# Fitting an antibody to an McjB-like domain

How do you cover a surface where oily side chains lie beside arginines, histidines and exposed backbone? Burying carbon is generally favorable, but a polar group stripped of water needs a new partner. That is the problem posed by our target, an actinomycete protein containing the C-terminal domain of the microcin J25-processing protein McjB.

The target sequence, possibly a single domain: MSQVLETGGARPPFGRRLAALAAVAAARLVARLPPRRIRAVLRLVSRGARPATRAEALRARQDVTATSTLCAGRHCLQRSLATALLCRTGGSWPTWCSGVRTSPFAAHAWVEAEGDRVGEPEDTAVYRAMVRVPPPGGRGGG

The starting antibody Fv: VH: QVQLVQSGAEVKKPGASVKVSCKAFGYVFNFSTIHWVRQAPGQGLEWVGWIFIFFGVINYAQKFQGRVTMTRDTSISTAYMELSRLRSDDTAVYYCARDPHHRDGDAIWGQGTMVTVSS VL: DIQMTQSPSSVSASVGDRVTIACRASESINDYLNWYQQRPGKAPQLLIYAASKLQSGVPSRFSGSGSGTDFTLTINSLQPEDFATYYCQQGYSSDVTFGGGTKLEIK

The predicted pose of the binder on its target:
Amino acid sequence: MSQVLETGGARPPFGRRLAALAAVAAARLVARLPPRRIRAVLRLVSRGARPATRAEALRARQDVTATSTLCAGRHCLQRSLATALLCRTGGSWPTWCSGVRTSPFAAHAWVEAEGDRVGEPEDTAVYRAMVRVPPPGGRGGG
Amino acid sequence: QVQLVQSGAEVKKPGASVKVSCKAFGYVFNFSTIHWVRQAPGQGLEWVGWIFIFFGVINYAQKFQGRVTMTRDTSISTAYMELSRLRSDDTAVYYCARDPHHRDGDAIWGQGTMVTVSS
Amino acid sequence: DIQMTQSPSSVSASVGDRVTIACRASESINDYLNWYQQRPGKAPQLLIYAASKLQSGVPSRFSGSGSGTDFTLTINSLQPEDFATYYCQQGYSSDVTFGGGTKLEIK
Repeated sequence: MSQVLETGGARPPFGRRLAALAAVAAARLVARLPPRRIRAVLRLVSRGARPATRAEALRARQDVTATSTLCAGRHCLQRSLATALLCRTGGSWPTWCSGVRTSPFAAHAWVEAEGDRVGEPEDTAVYRAMVRVPPPGGRGGG
Repeated sequence: QVQLVQSGAEVKKPGASVKVSCKAFGYVFNFSTIHWVRQAPGQGLEWVGWIFIFFGVINYAQKFQGRVTMTRDTSISTAYMELSRLRSDDTAVYYCARDPHHRDGDAIWGQGTMVTVSS
Repeated sequence: DIQMTQSPSSVSASVGDRVTIACRASESINDYLNWYQQRPGKAPQLLIYAASKLQSGVPSRFSGSGSGTDFTLTINSLQPEDFATYYCQQGYSSDVTFGGGTKLEIK
């Protein structure tokens, strides 16, 4: 039984939980890289993926936080990476973002889909992205 | 276990430079802020500056502007502080500390590095 | 710079006493205030963050209160290990500042 505490006892289906655990494990490794290398790895991993819908990205984020106490807490870098990687296992990719605010200084990492920051509190709107890894470009452009 | 381990004590002459290292264990280093704080013998805590590791964003205290350089090497989870043109009143214990946000509760301090500047 | 003024600079107290330490900021810092304990020869350790939140592993006899400019650290029922120096620290501005410290000594 998972040690993730949830009111009501509901959790993701078994196969989705395994995918979420795998995504979290991969995210922990990727999170050790500097941003230039994270961007390169994520660009490679996202090749061939369609843009995620907001619903897909939100579900992935919820699955990651329900499956991992690391990602339920303050580890936004690992949570955002795991969310994107989990979407990728389903064939989609959200825009992965990391950025800063200046007063007071702080940093955050999140995903976006359909122009929205997915599953983030409203006060995260003050963060400005410094790195973005969007889904691959559209048809015919290249 | 999360910890910060600093390089050993240094004795320097006036005019020299010192570089102190701060190696992180037990957490993902690169998405954190490392602060440097010093304490002269018998005195209070004095902030030197911080570096946010991931983007290399740096803020130095005005007093140290032009004499301090903060760097990091994410491949070995290590932050550095270099202080140049040392003088006797730079004699202090130099601490590194992780404080990922001003409101976060997981500040971890290194054991300190004594830097003695004497003729 | 936001100046942090701690008072008193020292206090003598006995085991079992209740001690209150004040910290005043020169301008509002909302709740961006931390309290640290430093035992002789040791690095500082975080006690309280965000003015009132206890750090993991800190005994419940420690409490923090305040917002804006006036903050208080309270230690209920002092223990022998509580004799140390206490510092407040603001993190509201990008330039971090510490209070001057309060030395808590055994009476």

Every structure and binding effect we discuss is predicted by computation, not measured. H: and L: mark the antibody's heavy and light chains, and residues without a prefix belong to the target. Numbering runs sequentially along each chain. Each round makes one substitution in the working design, the best so far, and is judged against it.

## The tip of CDR-H2

Is predicted binding diminished in the H:F54->I variant? Yes, greatly. The phenylalanine rests against P35, I38 and L77, a nonpolar patch. Isoleucine is also oily, but it is shorter and branched, so it may fill the space poorly. The variant has no reliable pose in which to check this, and we keep phenylalanine.

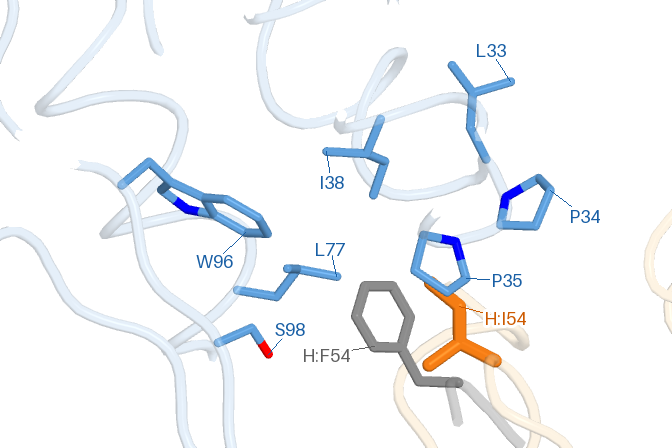
H:F54->I laid onto the earlier pose near P35, I38 and L77, with the old side chain gray, the new one orange and target residues blue. Throughout, dashed lines are the polar contacts of just the one model drawn; only those that persist from model to model count as bonds in the text.

Up, down or flat: modelled binding after H:F55->L? Down. The ring spans P35, the strand segment S98, G99 and V100, and the pair M130 and V131. Leucine reaches only M130. A new contact between H:F31 and A109 apparently cannot repay that loss, so H:F55 stays.

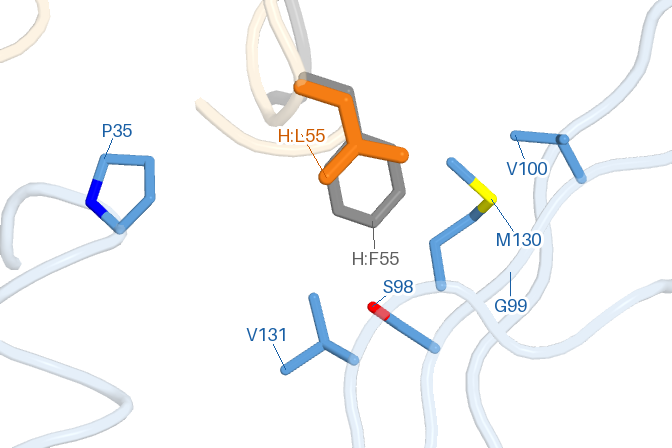
H:F55->L beside P35, S98 to V100, M130 and V131.

What does H:F54->V do to predicted affinity? It lowers it sharply. No trustworthy pose emerges, but valine is plausibly too short to bridge P35, I38 and L77 as the ring does. The working design stands.

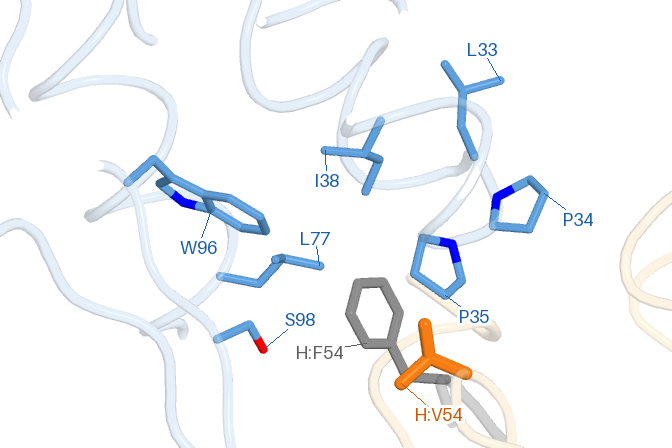
H:F54->V laid onto the earlier pose near P35, I38 and L77.

## CDR-H1 and the light-chain edge

Now H:N30->Y, in CDR-H1: good idea or bad? Bad idea; computed binding drops. Asparagine hydrogen-bonds to the backbone of A31 and L33, at the end of a target helix. Tyrosine leans on R32 instead, and that packing seems a poor exchange for well-placed hydrogen bonds. We keep asparagine.

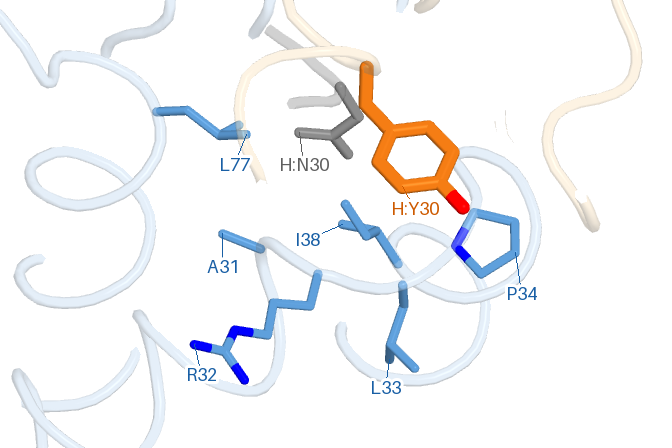
H:N30->Y beside A31, R32 and L33.

Does predicted binding survive L:Y92->N intact? No, it weakens severely. This CDR-L3 tyrosine only grazes P104. With asparagine the antibody shifts its pose, and the position makes a backbone hydrogen bond to R128. Losing so light a contact hardly explains so large a drop. Tyrosine stays.

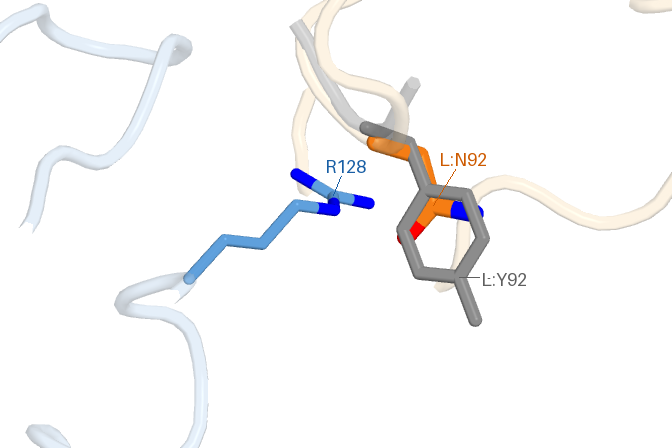
L:Y92->N near R128, with the old binder laid onto the new pose.

Is modelled binding diminished by H:F31->V? Yes, heavily. This CDR-H1 ring lies against C76 and L77 on a helix and A107 and H108 on a strand. Valine probably cannot span the two, though its pose is too uncertain to tell. We set it aside.

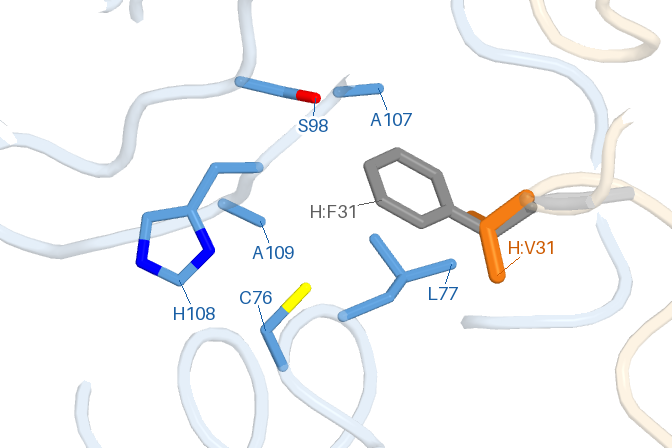
H:F31->V laid onto the earlier pose near C76, L77, A107 and H108.

Up, down or flat after H:F31->G? Far down, the prediction says. Glycine has no side chain to offer the helix and strand that phenylalanine touches, and it may also loosen the loop. The antibody cannot be placed with confidence, and we keep the ring.

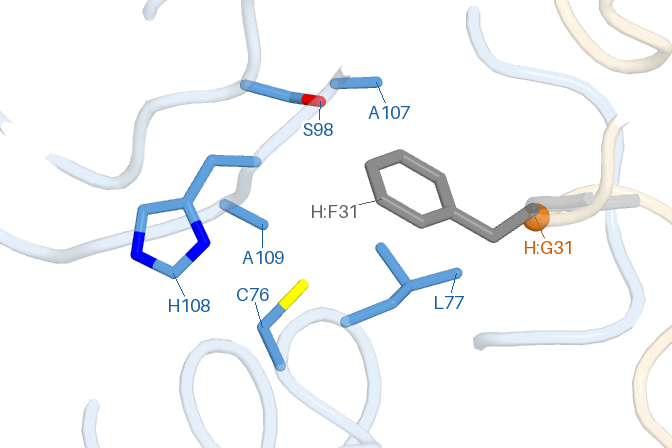
H:F31->G laid onto the earlier pose near C76, L77, A107 and H108.

Can you tell me what H:V28->L does to expected affinity? It raises it. Valine, in CDR-H1, touches A31 alone, while the longer leucine reaches both A31 and R32. Arginine has a hydrocarbon stem beneath its charge, so extra nonpolar packing is a likely explanation. H:L28 joins the working design.

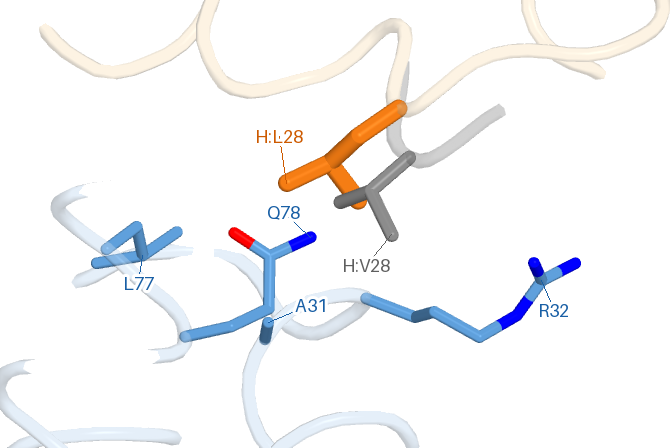
H:V28->L beside A31, R32, L77 and Q78.

And H:F31->L: good idea or bad? Bad idea; predicted binding falls steeply, and no dependable pose remains. Leucine preserves hydrophobicity, yet fares badly as valine and glycine do. The space bounded by C76, L77, A107 and H108 seems to need a large, flat side chain, so H:F31 stays.

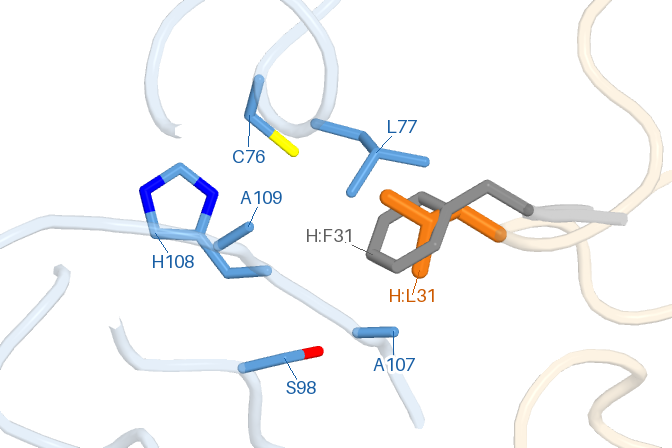
H:F31->L beside C76, L77, A107 and H108.

## CDR-H2 and CDR-L3

Does computed binding come through H:F54->T intact? No, it weakens greatly. Threonine brings a short side chain and a hydroxyl to the position facing P35, I38 and L77. Both size and polarity may count against it, although the pose is too doubtful to show new contacts. We leave it behind.

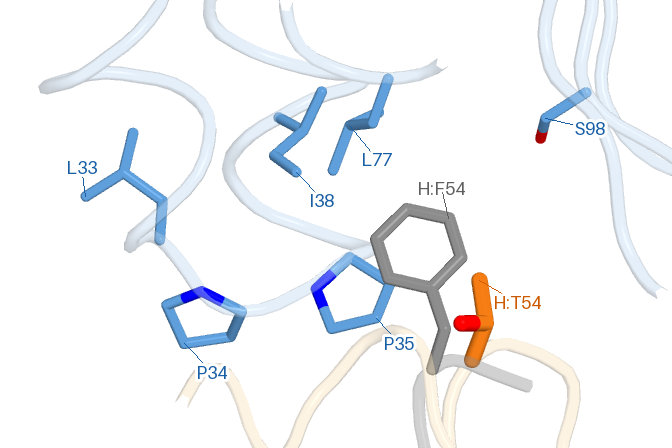
H:F54->T beside P35, I38 and L77.

Is predicted binding diminished in the L:Y92->F variant? No, it is essentially undiminished. Either ring just brushes P104, which suggests that the tyrosine hydroxyl contributes little. With no clear gain, the working design keeps tyrosine.

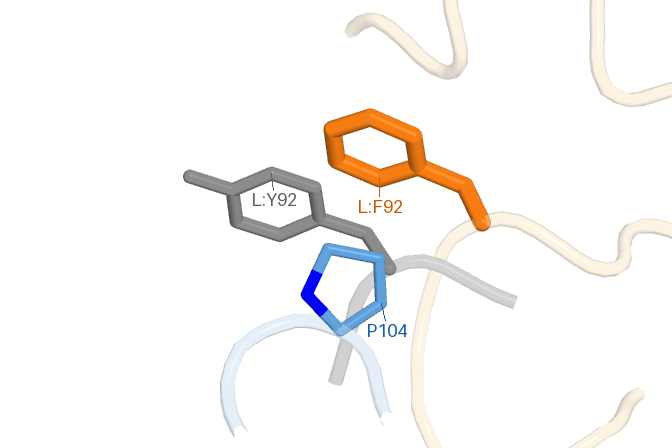
L:Y92->F beside P104.

Up, down or flat: modelled binding after L:G91->Y? Up. Glycine scarcely reaches P104, whereas tyrosine settles against it, and neighboring L:Y92 gains a contact with S103. Aromatic faces pair well with proline rings, so fuller coverage of this target loop probably explains the gain. We carry L:Y91 forward.

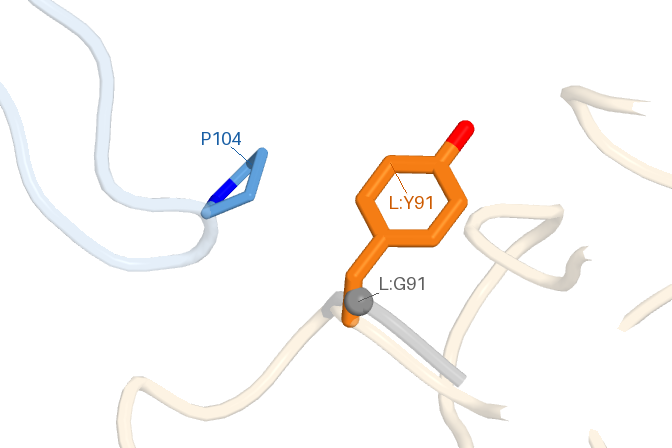
L:G91->Y beside P104.

What does H:W50->L do to predicted affinity? It lowers it. Both side chains touch F105, but leucine presumably offers that ring less surface than tryptophan does. Elsewhere H:F52 picks up V100 while L:Y92 loses S103, so the cause may not be purely local. Tryptophan stays.

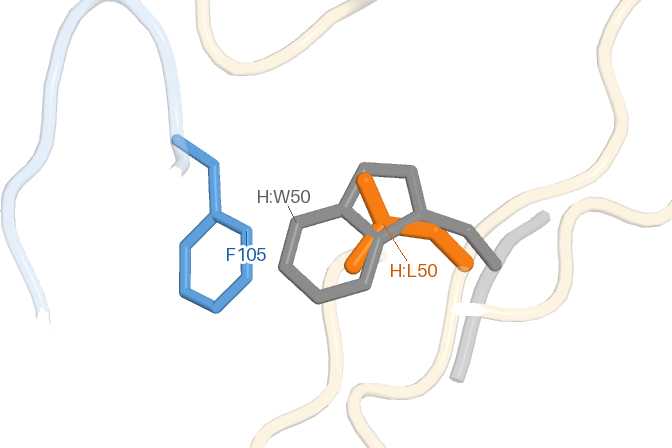
H:W50->L beside F105.

## CDR-H3 and the surrounding loops

How about H:D104->T: good idea or bad? Neither, really; computed binding holds steady. The CDR-H3 aspartate rests on H75 and hydrogen-bonds to it, while threonine only skims R74. H:G105 gains a backbone hydrogen bond to R74, but the positive H:R98 also comes close to that arginine. These changes may roughly cancel, and we keep aspartate.

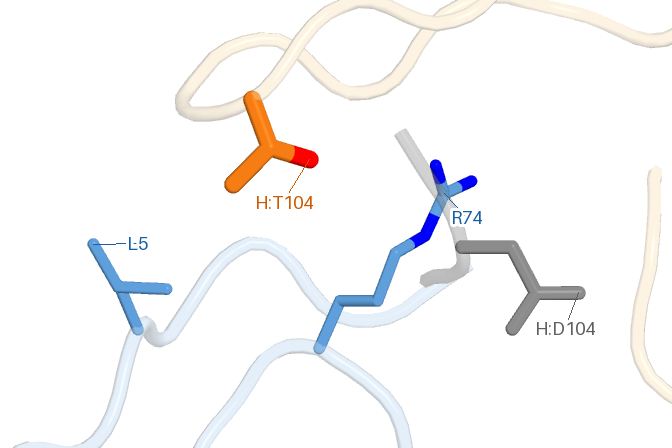
H:D104->T with target residues L5 and R74, the old binder laid onto the new pose.

Does predicted binding survive H:F55->M intact? No, it weakens. Methionine retains S98 and M130 but gives up P35, G99, V100 and V131, although H:F52 now reaches V100. Like leucine, it seems unable to cover the strands as a broad ring does. H:F55 remains.

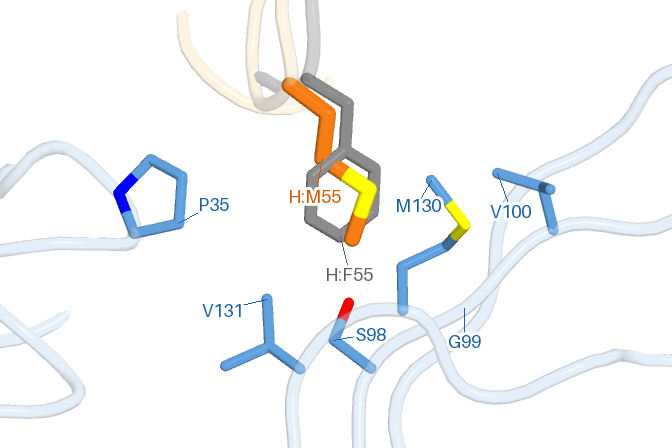
H:F55->M beside P35, S98 to V100, M130 and V131.

Is modelled binding diminished by H:F54->L? Yes, by a wide margin. Leucine holds P35 but loses I38 and L77. H:T74 now touches P35, while H:F55 loses that proline and L:Y92 loses S103. The ring may therefore both fill its own patch and help seat other residues, and we keep it.

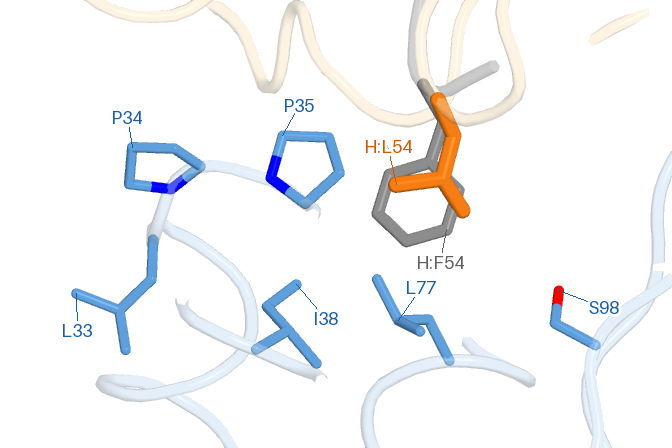
H:F54->L beside P35, I38 and L77.

Up, down or flat: expected binding after L:Y92->R? About flat. Arginine lies against S103 as tyrosine does and adds a hydrogen bond to its backbone. The cost of ordering and partly dehydrating a flexible, charged side chain may offset that bond. Tyrosine stays.

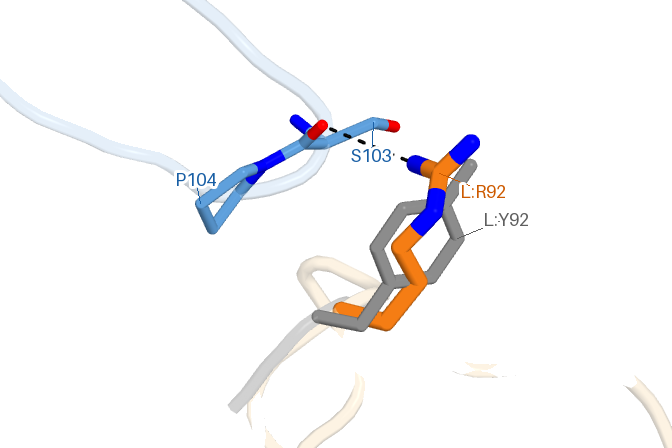
L:Y92->R beside S103 and P104.

## The interface as a whole

The best design combines H:V28->L with L:G91->Y and is predicted to bind far better than the start.

Its sequence: VH: QVQLVQSGAEVKKPGASVKVSCKAFGYLFNFSTIHWVRQAPGQGLEWVGWIFIFFGVINYAQKFQGRVTMTRDTSISTAYMELSRLRSDDTAVYYCARDPHHRDGDAIWGQGTMVTVSS VL: DIQMTQSPSSVSASVGDRVTIACRASESINDYLNWYQQRPGKAPQLLIYAASKLQSGVPSRFSGSGSGTDFTLTINSLQPEDFATYYCQQYYSSDVTFGGGTKLEIK

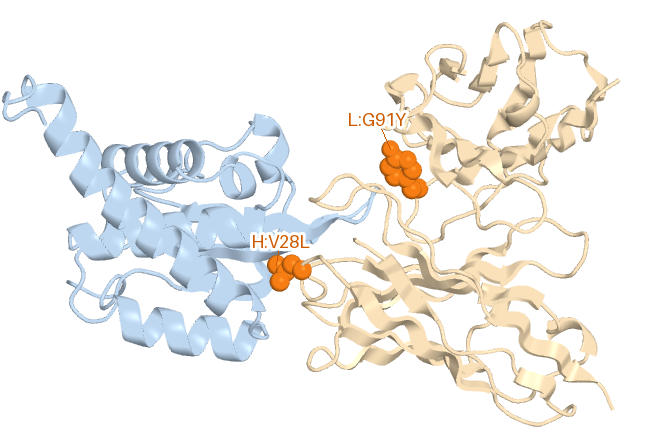
The final complex, with the target pale blue, the binder pale orange and the side chains changed by H:V28->L and L:G91->Y as orange spheres.

So what does this target want? The predictions favor an aromatic core, with H:F31 between helix and strand, H:F54 on P35, I38 and L77, H:F55 across the strands, and H:W50 against F105. H:F52 and H:V57 also touch F105, though no round tests them.

Around that core, they favor the longer nonpolar reach of H:L28 toward R32, the small amide of H:N30 for the target's backbone, and the ring of L:Y91 on P104. There is more freedom at H:D104, which tolerates threonine, and at L:Y92, which tolerates the large side chains of phenylalanine and arginine.

They argue against asparagine in place of L:Y92, against trading the hydrogen bonds of H:N30 for bulk, and against smaller, nonaromatic side chains in the core, especially at H:F31 and H:F54. At those positions, hydrophobicity appears to need the size and shape of a ring.